# Shaping a nanobody against a YdhG-like protein

The target is a YdhG-like domain-containing protein from unclassified Microbacteriaceae.

Target sequence: MAAPFLDAEDYLAHQSTDQANALRTLMDAIGESFPELEVTLAWNVPHFRQGKDYVAGLSAAKDWVSFSPWSKKVMGALRDRLAGYSTTENLIRIGLDHSIDTALFIDLVAARLDEIASDSGL

Starting nanobody, numbered sequentially rather than by an antibody scheme: DVQLQESGGGLVQAGGSLRLSCAASGSISSFYLIGWWRQAPGKEREFVARITSGGVTYLADSVKGRFTISIDSAENTLALQMNRLKPEDTAVYYCFAQSGGSYWGQGTQVTVSS

All structures and outcomes here are computed predictions, not laboratory measurements.

## The binding loops and the target's acidic side chains

The first variant is L33H+Y58I. In the starting binder, L33 in CDR1 rests against the target's F34, and Y58 in CDR2 lies over the target's P35 and E36. Applied to this design, the pair is predicted to disfavor binding, so the start remains the current lead. The model cannot place the variant reliably. A polar histidine may suit F34 less well than leucine does, or isoleucine may cover less of the target loop than tyrosine, but the two effects cannot be separated.

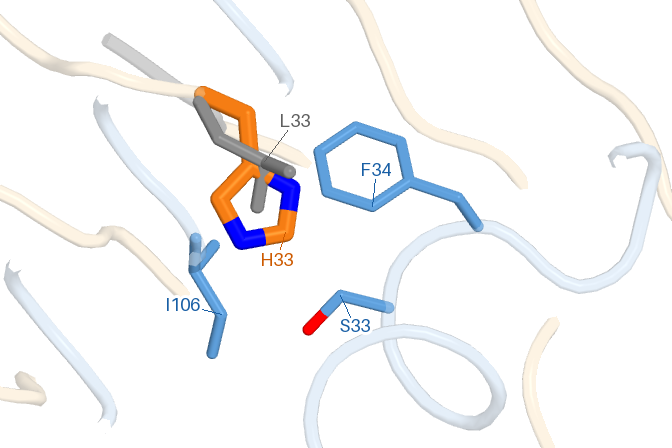
L33H, overlaid on the earlier pose, with the old side chain gray, the new one orange, and target S33, F34 and I106 blue. Here and below, any dashes link polar atoms that lie close in one sampled model; the text follows the consensus of the predictions, so the two can differ.

S53R replaces a CDR2 serine that hydrogen-bonds to the target's D114. The model expects binding to rise, and the substitution joins the current lead. The arginine only grazes D114, so direct contacts do not explain the gain. General attraction between its positive charge and this acidic part of the target may contribute.

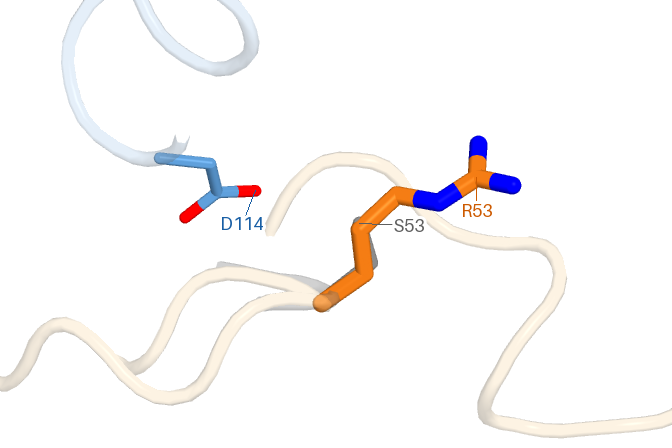
S53R beside target D114.

Q98I changes a CDR3 glutamine that lies against the target's A103 and I106 and hydrogen-bonds to D107 and the A103 backbone. Relative to the current lead, it is predicted to bind far worse. Isoleucine finds hydrophobic contacts with target F34, I106 and A110, but the glutamine's hydrogen bonds are gone. The pose also shifts, taking binder R50 away from target S33 and F34. The new packing apparently cannot make up for the polar interactions it replaces, and Q98 stays.

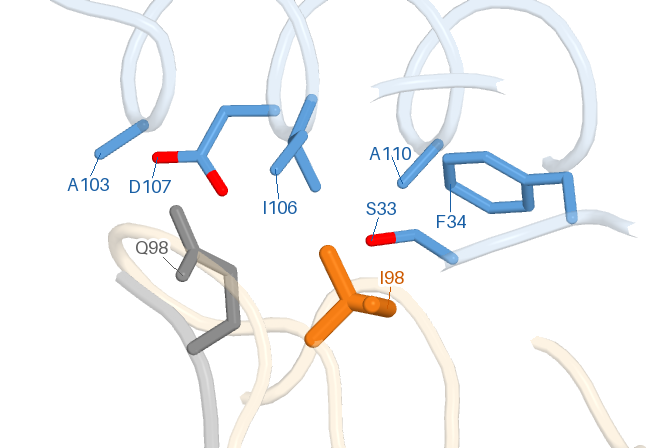
Q98I among target F34, A103, I106, D107 and A110.

S102R alters a CDR3 serine that has no consistent contact with the target. Modelled binding after this substitution is stronger, and the current lead now carries S53R+S102R. The arginine hydrogen-bonds to the target's S33. Its length probably lets an idle position reach the target without giving up an existing contact.

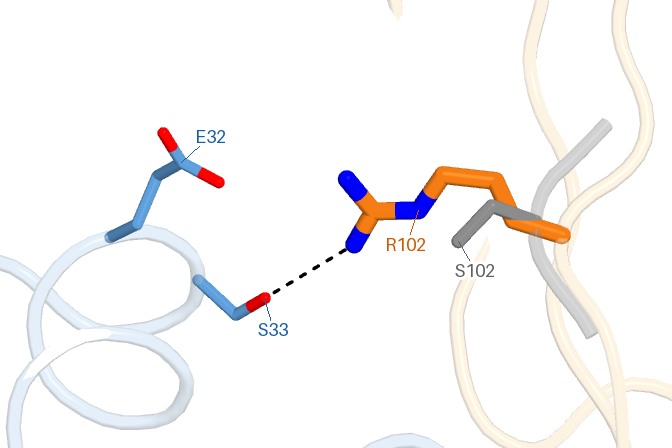
S102R near target E32 and S33.

R53Y+R102M exchanges both new arginines, the one that brushes target D114 and the one bonded to target S33. With the pair installed, the nanobody is expected to be a far inferior binder, so both arginines stay. No dependable pose emerges. The variant loses two positive charges, and methionine cannot donate a side-chain hydrogen bond; either substitution could be responsible.

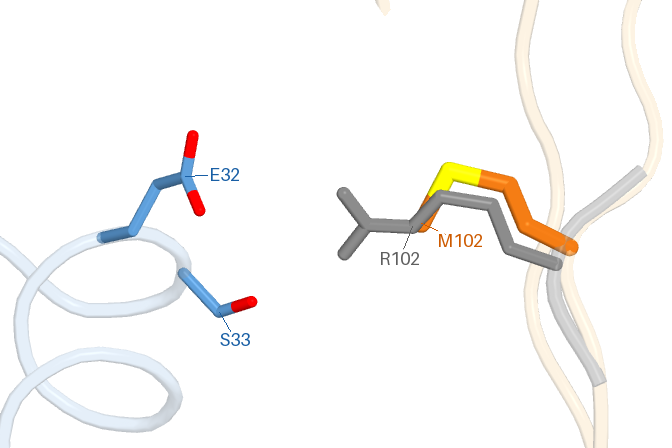
R102M near target E32 and S33.

## The helical face around target D107

Y32L replaces a CDR1 tyrosine that spans the target's L78, D107 and A111. With leucine there, binding drops sharply according to the model, and Y32 is retained. Only the contact with D107 survives. The likely lesson is that this surface needs the reach and breadth of the tyrosine ring, which a smaller hydrophobic side chain does not supply.

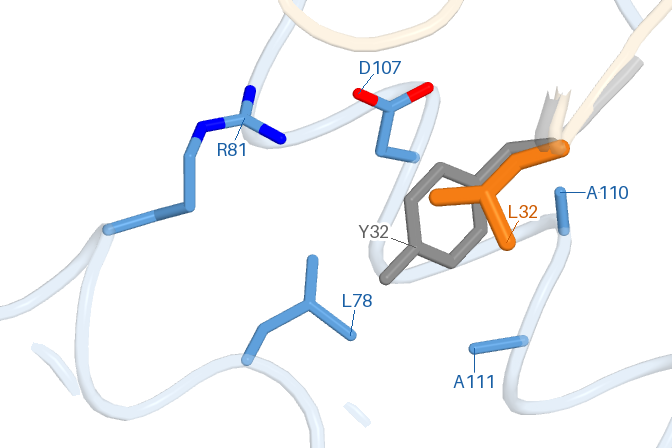
Y32L with target L78, R81, D107, A110 and A111.

Q98I comes up again, now in a binder carrying R102. The glutamine still touches target A103 and I106 and bonds to D107 and the A103 backbone. Applied to the current lead, the substitution strongly disfavors predicted binding and is dropped. This time the model settles on no trustworthy pose, suggesting that the added contact from R102 cannot stand in for those of Q98.

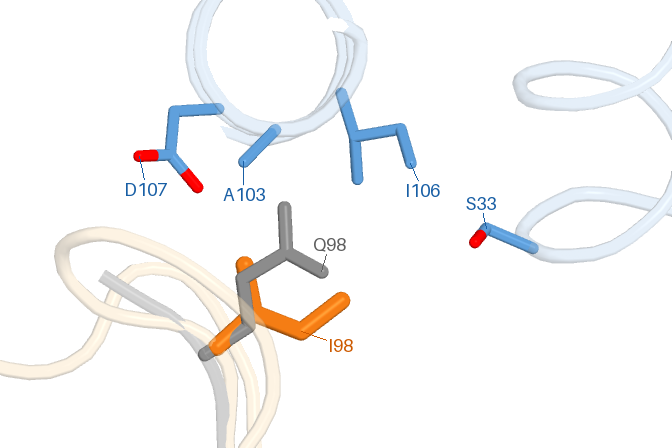
Q98I, overlaid on the earlier pose, with target S33, A103, I106 and D107.

Y32F+Q98L removes the hydroxyl from the tyrosine lying on target L78, D107 and A111, and replaces the glutamine bonded to target A103 and D107. The model expects binding to fall steeply, and neither substitution is kept. The pose is too uncertain to read contacts from. Leucine, like isoleucine, lacks glutamine's hydrogen-bonding amide, which is a plausible cause, but the value of the tyrosine hydroxyl remains unknown.

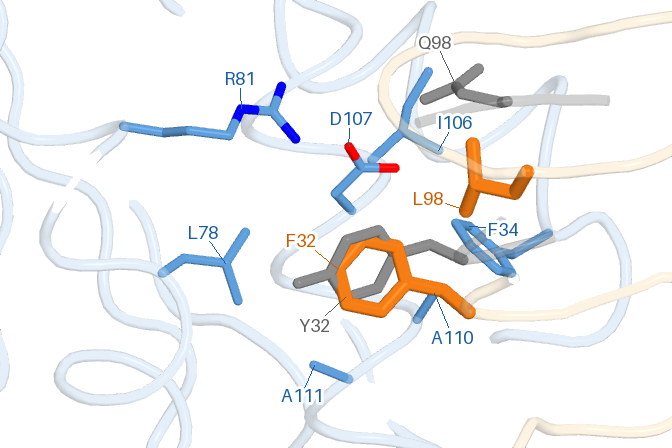
Y32F+Q98L with target F34, L78, I106, D107 and A111.

## Target D114, the P35–E36 loop and the D107 patch

G54S adds a side chain to a CDR2 glycine whose backbone hydrogen-bonds to the target's D114. Relative to the current lead, the variant is predicted to bind worse and is set aside. Serine both touches D114 and hydrogen-bonds to it, so the contacts offer no clear reason for the decline.

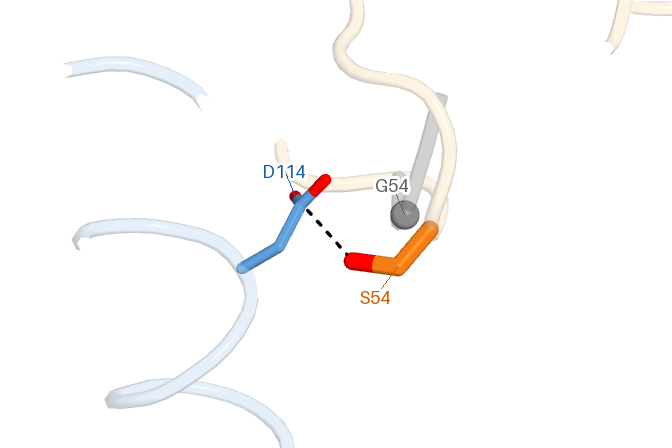
G54S beside target D114.

Y58K replaces the CDR2 tyrosine lying over the target's P35 and E36. Computed binding after the change is weaker, so Y58 stays. Lysine touches the same residues but forms no salt bridge with E36, despite the opposite charge. A flat, rigid ring probably covers this loop better than a flexible chain does.

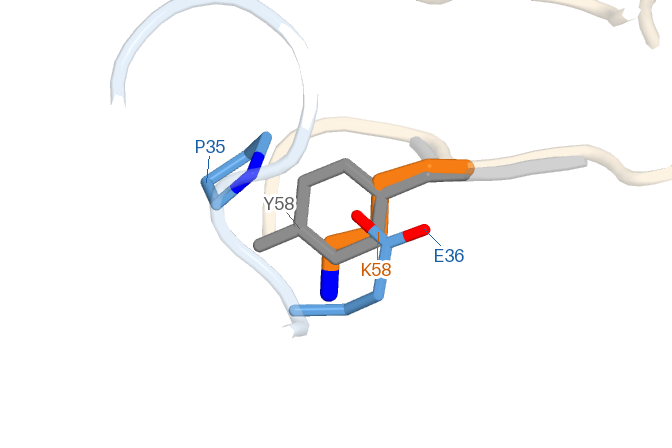
Y58K with target P35 and E36.

Q98Y puts an aromatic ring in place of the glutamine that sits against target I106 and bonds to A103 and D107. With it installed, the nanobody is predicted to be a much poorer binder, and the current lead is unchanged. The model finds no convincing placement. Tyrosine can hydrogen-bond, so that ability alone seems insufficient: glutamine's slim shape and the position of its amide probably matter too.

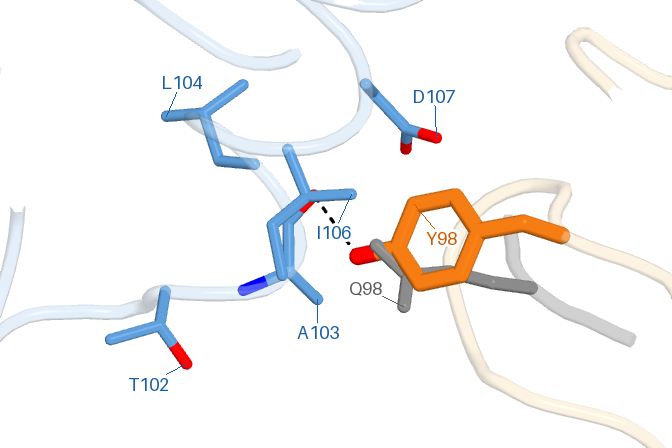
Q98Y with target T102, A103, L104, I106 and D107.

T52N changes a CDR2 threonine that rests on the target's A110 and hydrogen-bonds to D114. With asparagine, binding drops markedly in the model, and T52 is kept. The new residue only skims target L113, D114 and A117, losing both the packing and the bond. Although both side chains are small and polar, threonine's branched shape seems to position its hydroxyl in a way the amide cannot copy.

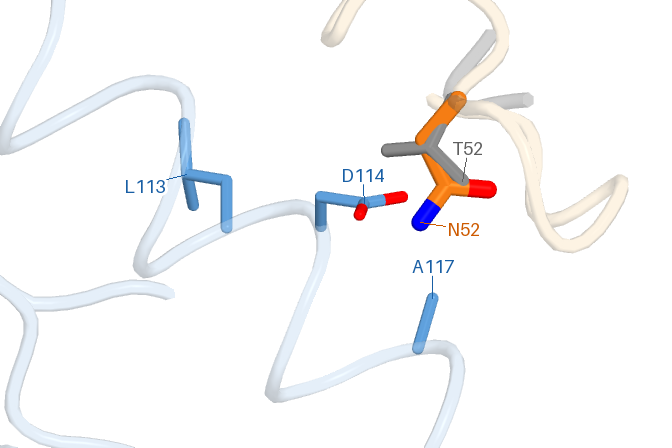
T52N, with the old binder overlaid on the new pose, near target L113, D114 and A117.

G54S+V56G changes two nearby CDR2 residues. Binder G54 bonds through its backbone to target D114, while binder V56 by now makes only glancing contact with target L113, D114 and A117. Applied to the current lead, the pair is predicted to favor binding, and both substitutions are carried forward.

S54 keeps the backbone bond, adds hydrogen bonds to target D114 and to the backbones of D114 and S118, and rests against S118. G56 just brushes target A117. The whole pose shifts: binder Y32 trades target L78 for A110, framework W37 moves from target E32 to P35, and framework F47 gains target E36. Binder R50 loses its bond to the target's S33 backbone.

G54S alone lowers predicted binding in this same background, so its effect depends on position 56. Glycine there may give the loop the room or flexibility to seat the serine. V56G is not tested alone, however, so its own share of the gain is unknown.

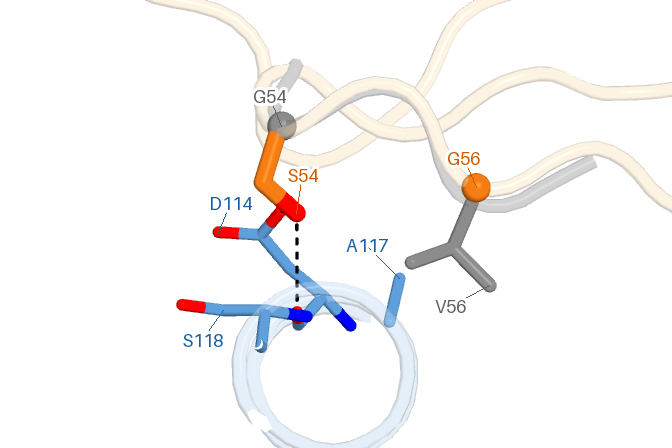
G54S+V56G, with the old binder overlaid on the new pose, near target D114, A117 and S118.

## Target F34 and the neighboring helix

L33V shortens the CDR1 leucine, which now sits against the target's F34 and A110. The model expects binding to fall, and L33 stays. Valine keeps both partners, but elsewhere binder Y32 loses target D107 and binder S54 loses its bond to the target's S118 backbone. New contacts from binder R50 and T52, to target F34 and L113 respectively, apparently do not compensate. The shorter side chain may subtly change how the binder sits.

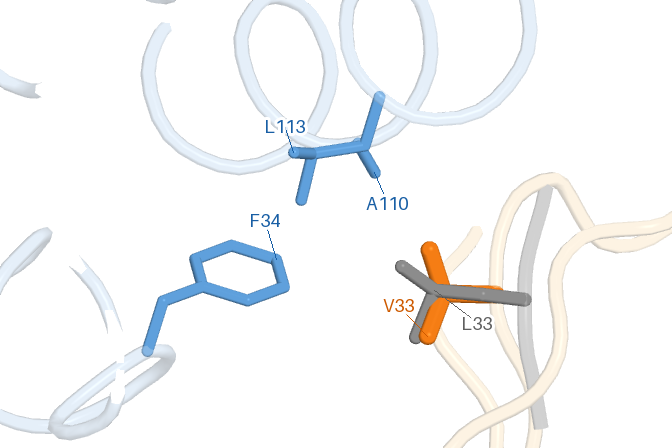
L33V with target F34, A110 and L113.

L33Y+Y58F enlarges that same leucine and removes the hydroxyl from binder Y58, which now lies against target E36 and Q50. Relative to the current lead, the pair is expected to bind far worse and is discarded. Y33 keeps target F34 and A110, reaches L113 and bonds to the S33 backbone, while F58 loses target Q50. Other losses include the bond from binder S54 to target S118 and the contact of binder Q98 with target A110. The larger ring may gain its contacts at its neighbors' expense, though Y58F could also be responsible.

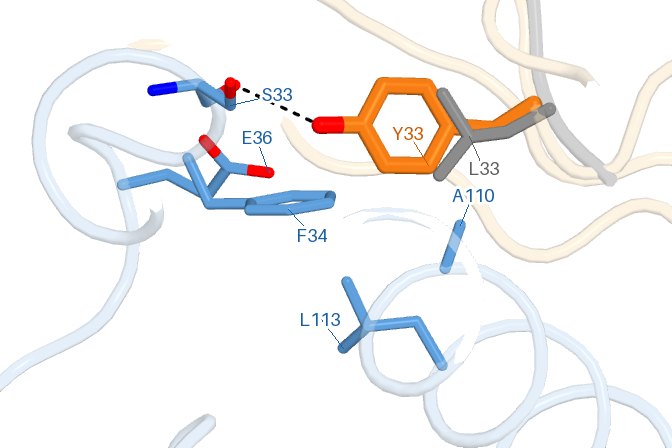
L33Y with target S33, F34, E36, A110 and L113.

T52I+R102L puts hydrophobic residues in place of the threonine bonded to target D114 and the arginine bonded to the target's S33 backbone. Predicted binding after the pair is much weaker, and the current lead stands. No reliable pose is available. Neither new side chain can hydrogen-bond, a likely cost at both sites, although their separate contributions are unresolved.

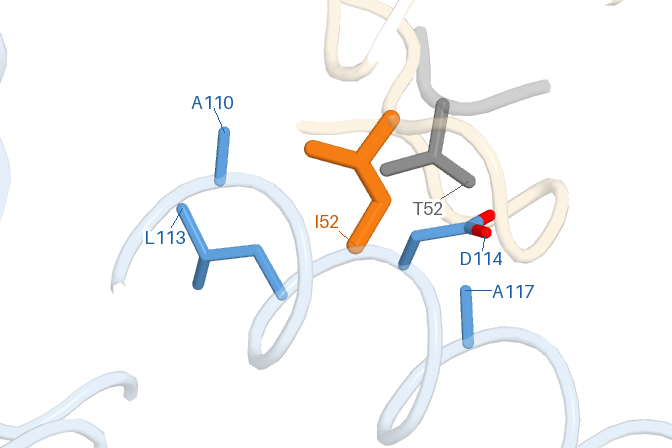
T52I, overlaid on the earlier pose, with target A110, L113, D114 and A117.

Y32I+R50H alters CDR1 and CDR2 together. Binder Y32 covers target D107, A110 and A111, while binder R50 forms a salt bridge with target E36, bonds to target Q50 and touches L113. With both substitutions installed, the nanobody is modelled as a far inferior binder, and neither is adopted. I32 keeps the tyrosine's partners. H50 touches target F34 and hydrogen-bonds to E36, but the salt bridge and Q50 bond disappear, as do the bonds from binder S54 to the target backbone. Losing arginine's charge and reach is a plausible cause, but so is losing the ring at position 32, given the result for Y32L.

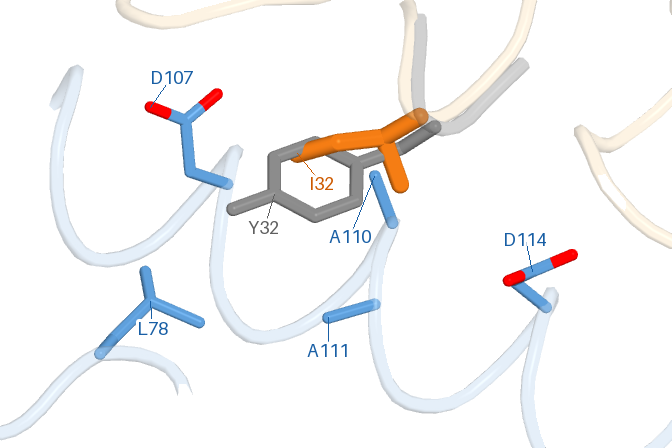
Y32I with target L78, D107, A110, A111 and D114.

## The whole interface

The best design carries S53R+G54S+V56G+S102R. It is predicted to bind far better than the start, and the model is confident in its interface.

Final sequence: DVQLQESGGGLVQAGGSLRLSCAASGSISSFYLIGWWRQAPGKEREFVARITRSGGTYLADSVKGRFTISIDSAENTLALQMNRLKPEDTAVYYCFAQSGGRYWGQGTQVTVSS

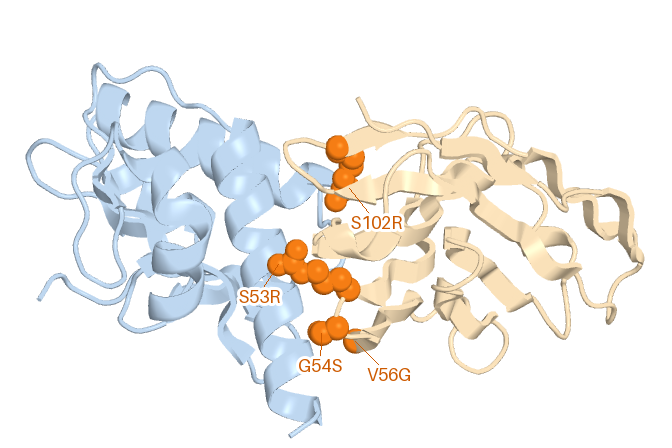
The final complex, with the target pale blue, the binder pale orange and the side chains that differ from the start as orange spheres.

The predictions favor a binder that gives well-placed hydrogen-bond partners to the target's helical aspartates, D107 and D114. At D107, these are binder Q98 and the backbone of G100. At D114, they are threonine at binder position 52 and serine at 54, joined by arginine at 53, which forms a salt bridge in the final pose. The serine is favored only in company with glycine at 56.

For packing, the model prefers a broad tyrosine at binder position 32, over target D107, A110 and A111, and a medium-sized leucine at 33, against target F34 and A110. Along the target's S33–E36 stretch, it favors tyrosine at binder position 58 and a long hydrogen-bond donor, arginine, at 102. Binder R50 pairs with target E36, and framework W37 and F47 lie against the same loop, although no variant isolates their contributions.

The predictions argue against hydrophobic or aromatic replacements for binder Q98, asparagine at 52, lysine at 58, and smaller aliphatic side chains at 32 or 33. They favor keeping this fitted core and adding polar contacts around it, where CDR2 and CDR3 can reach the target's D114, S118 and S33.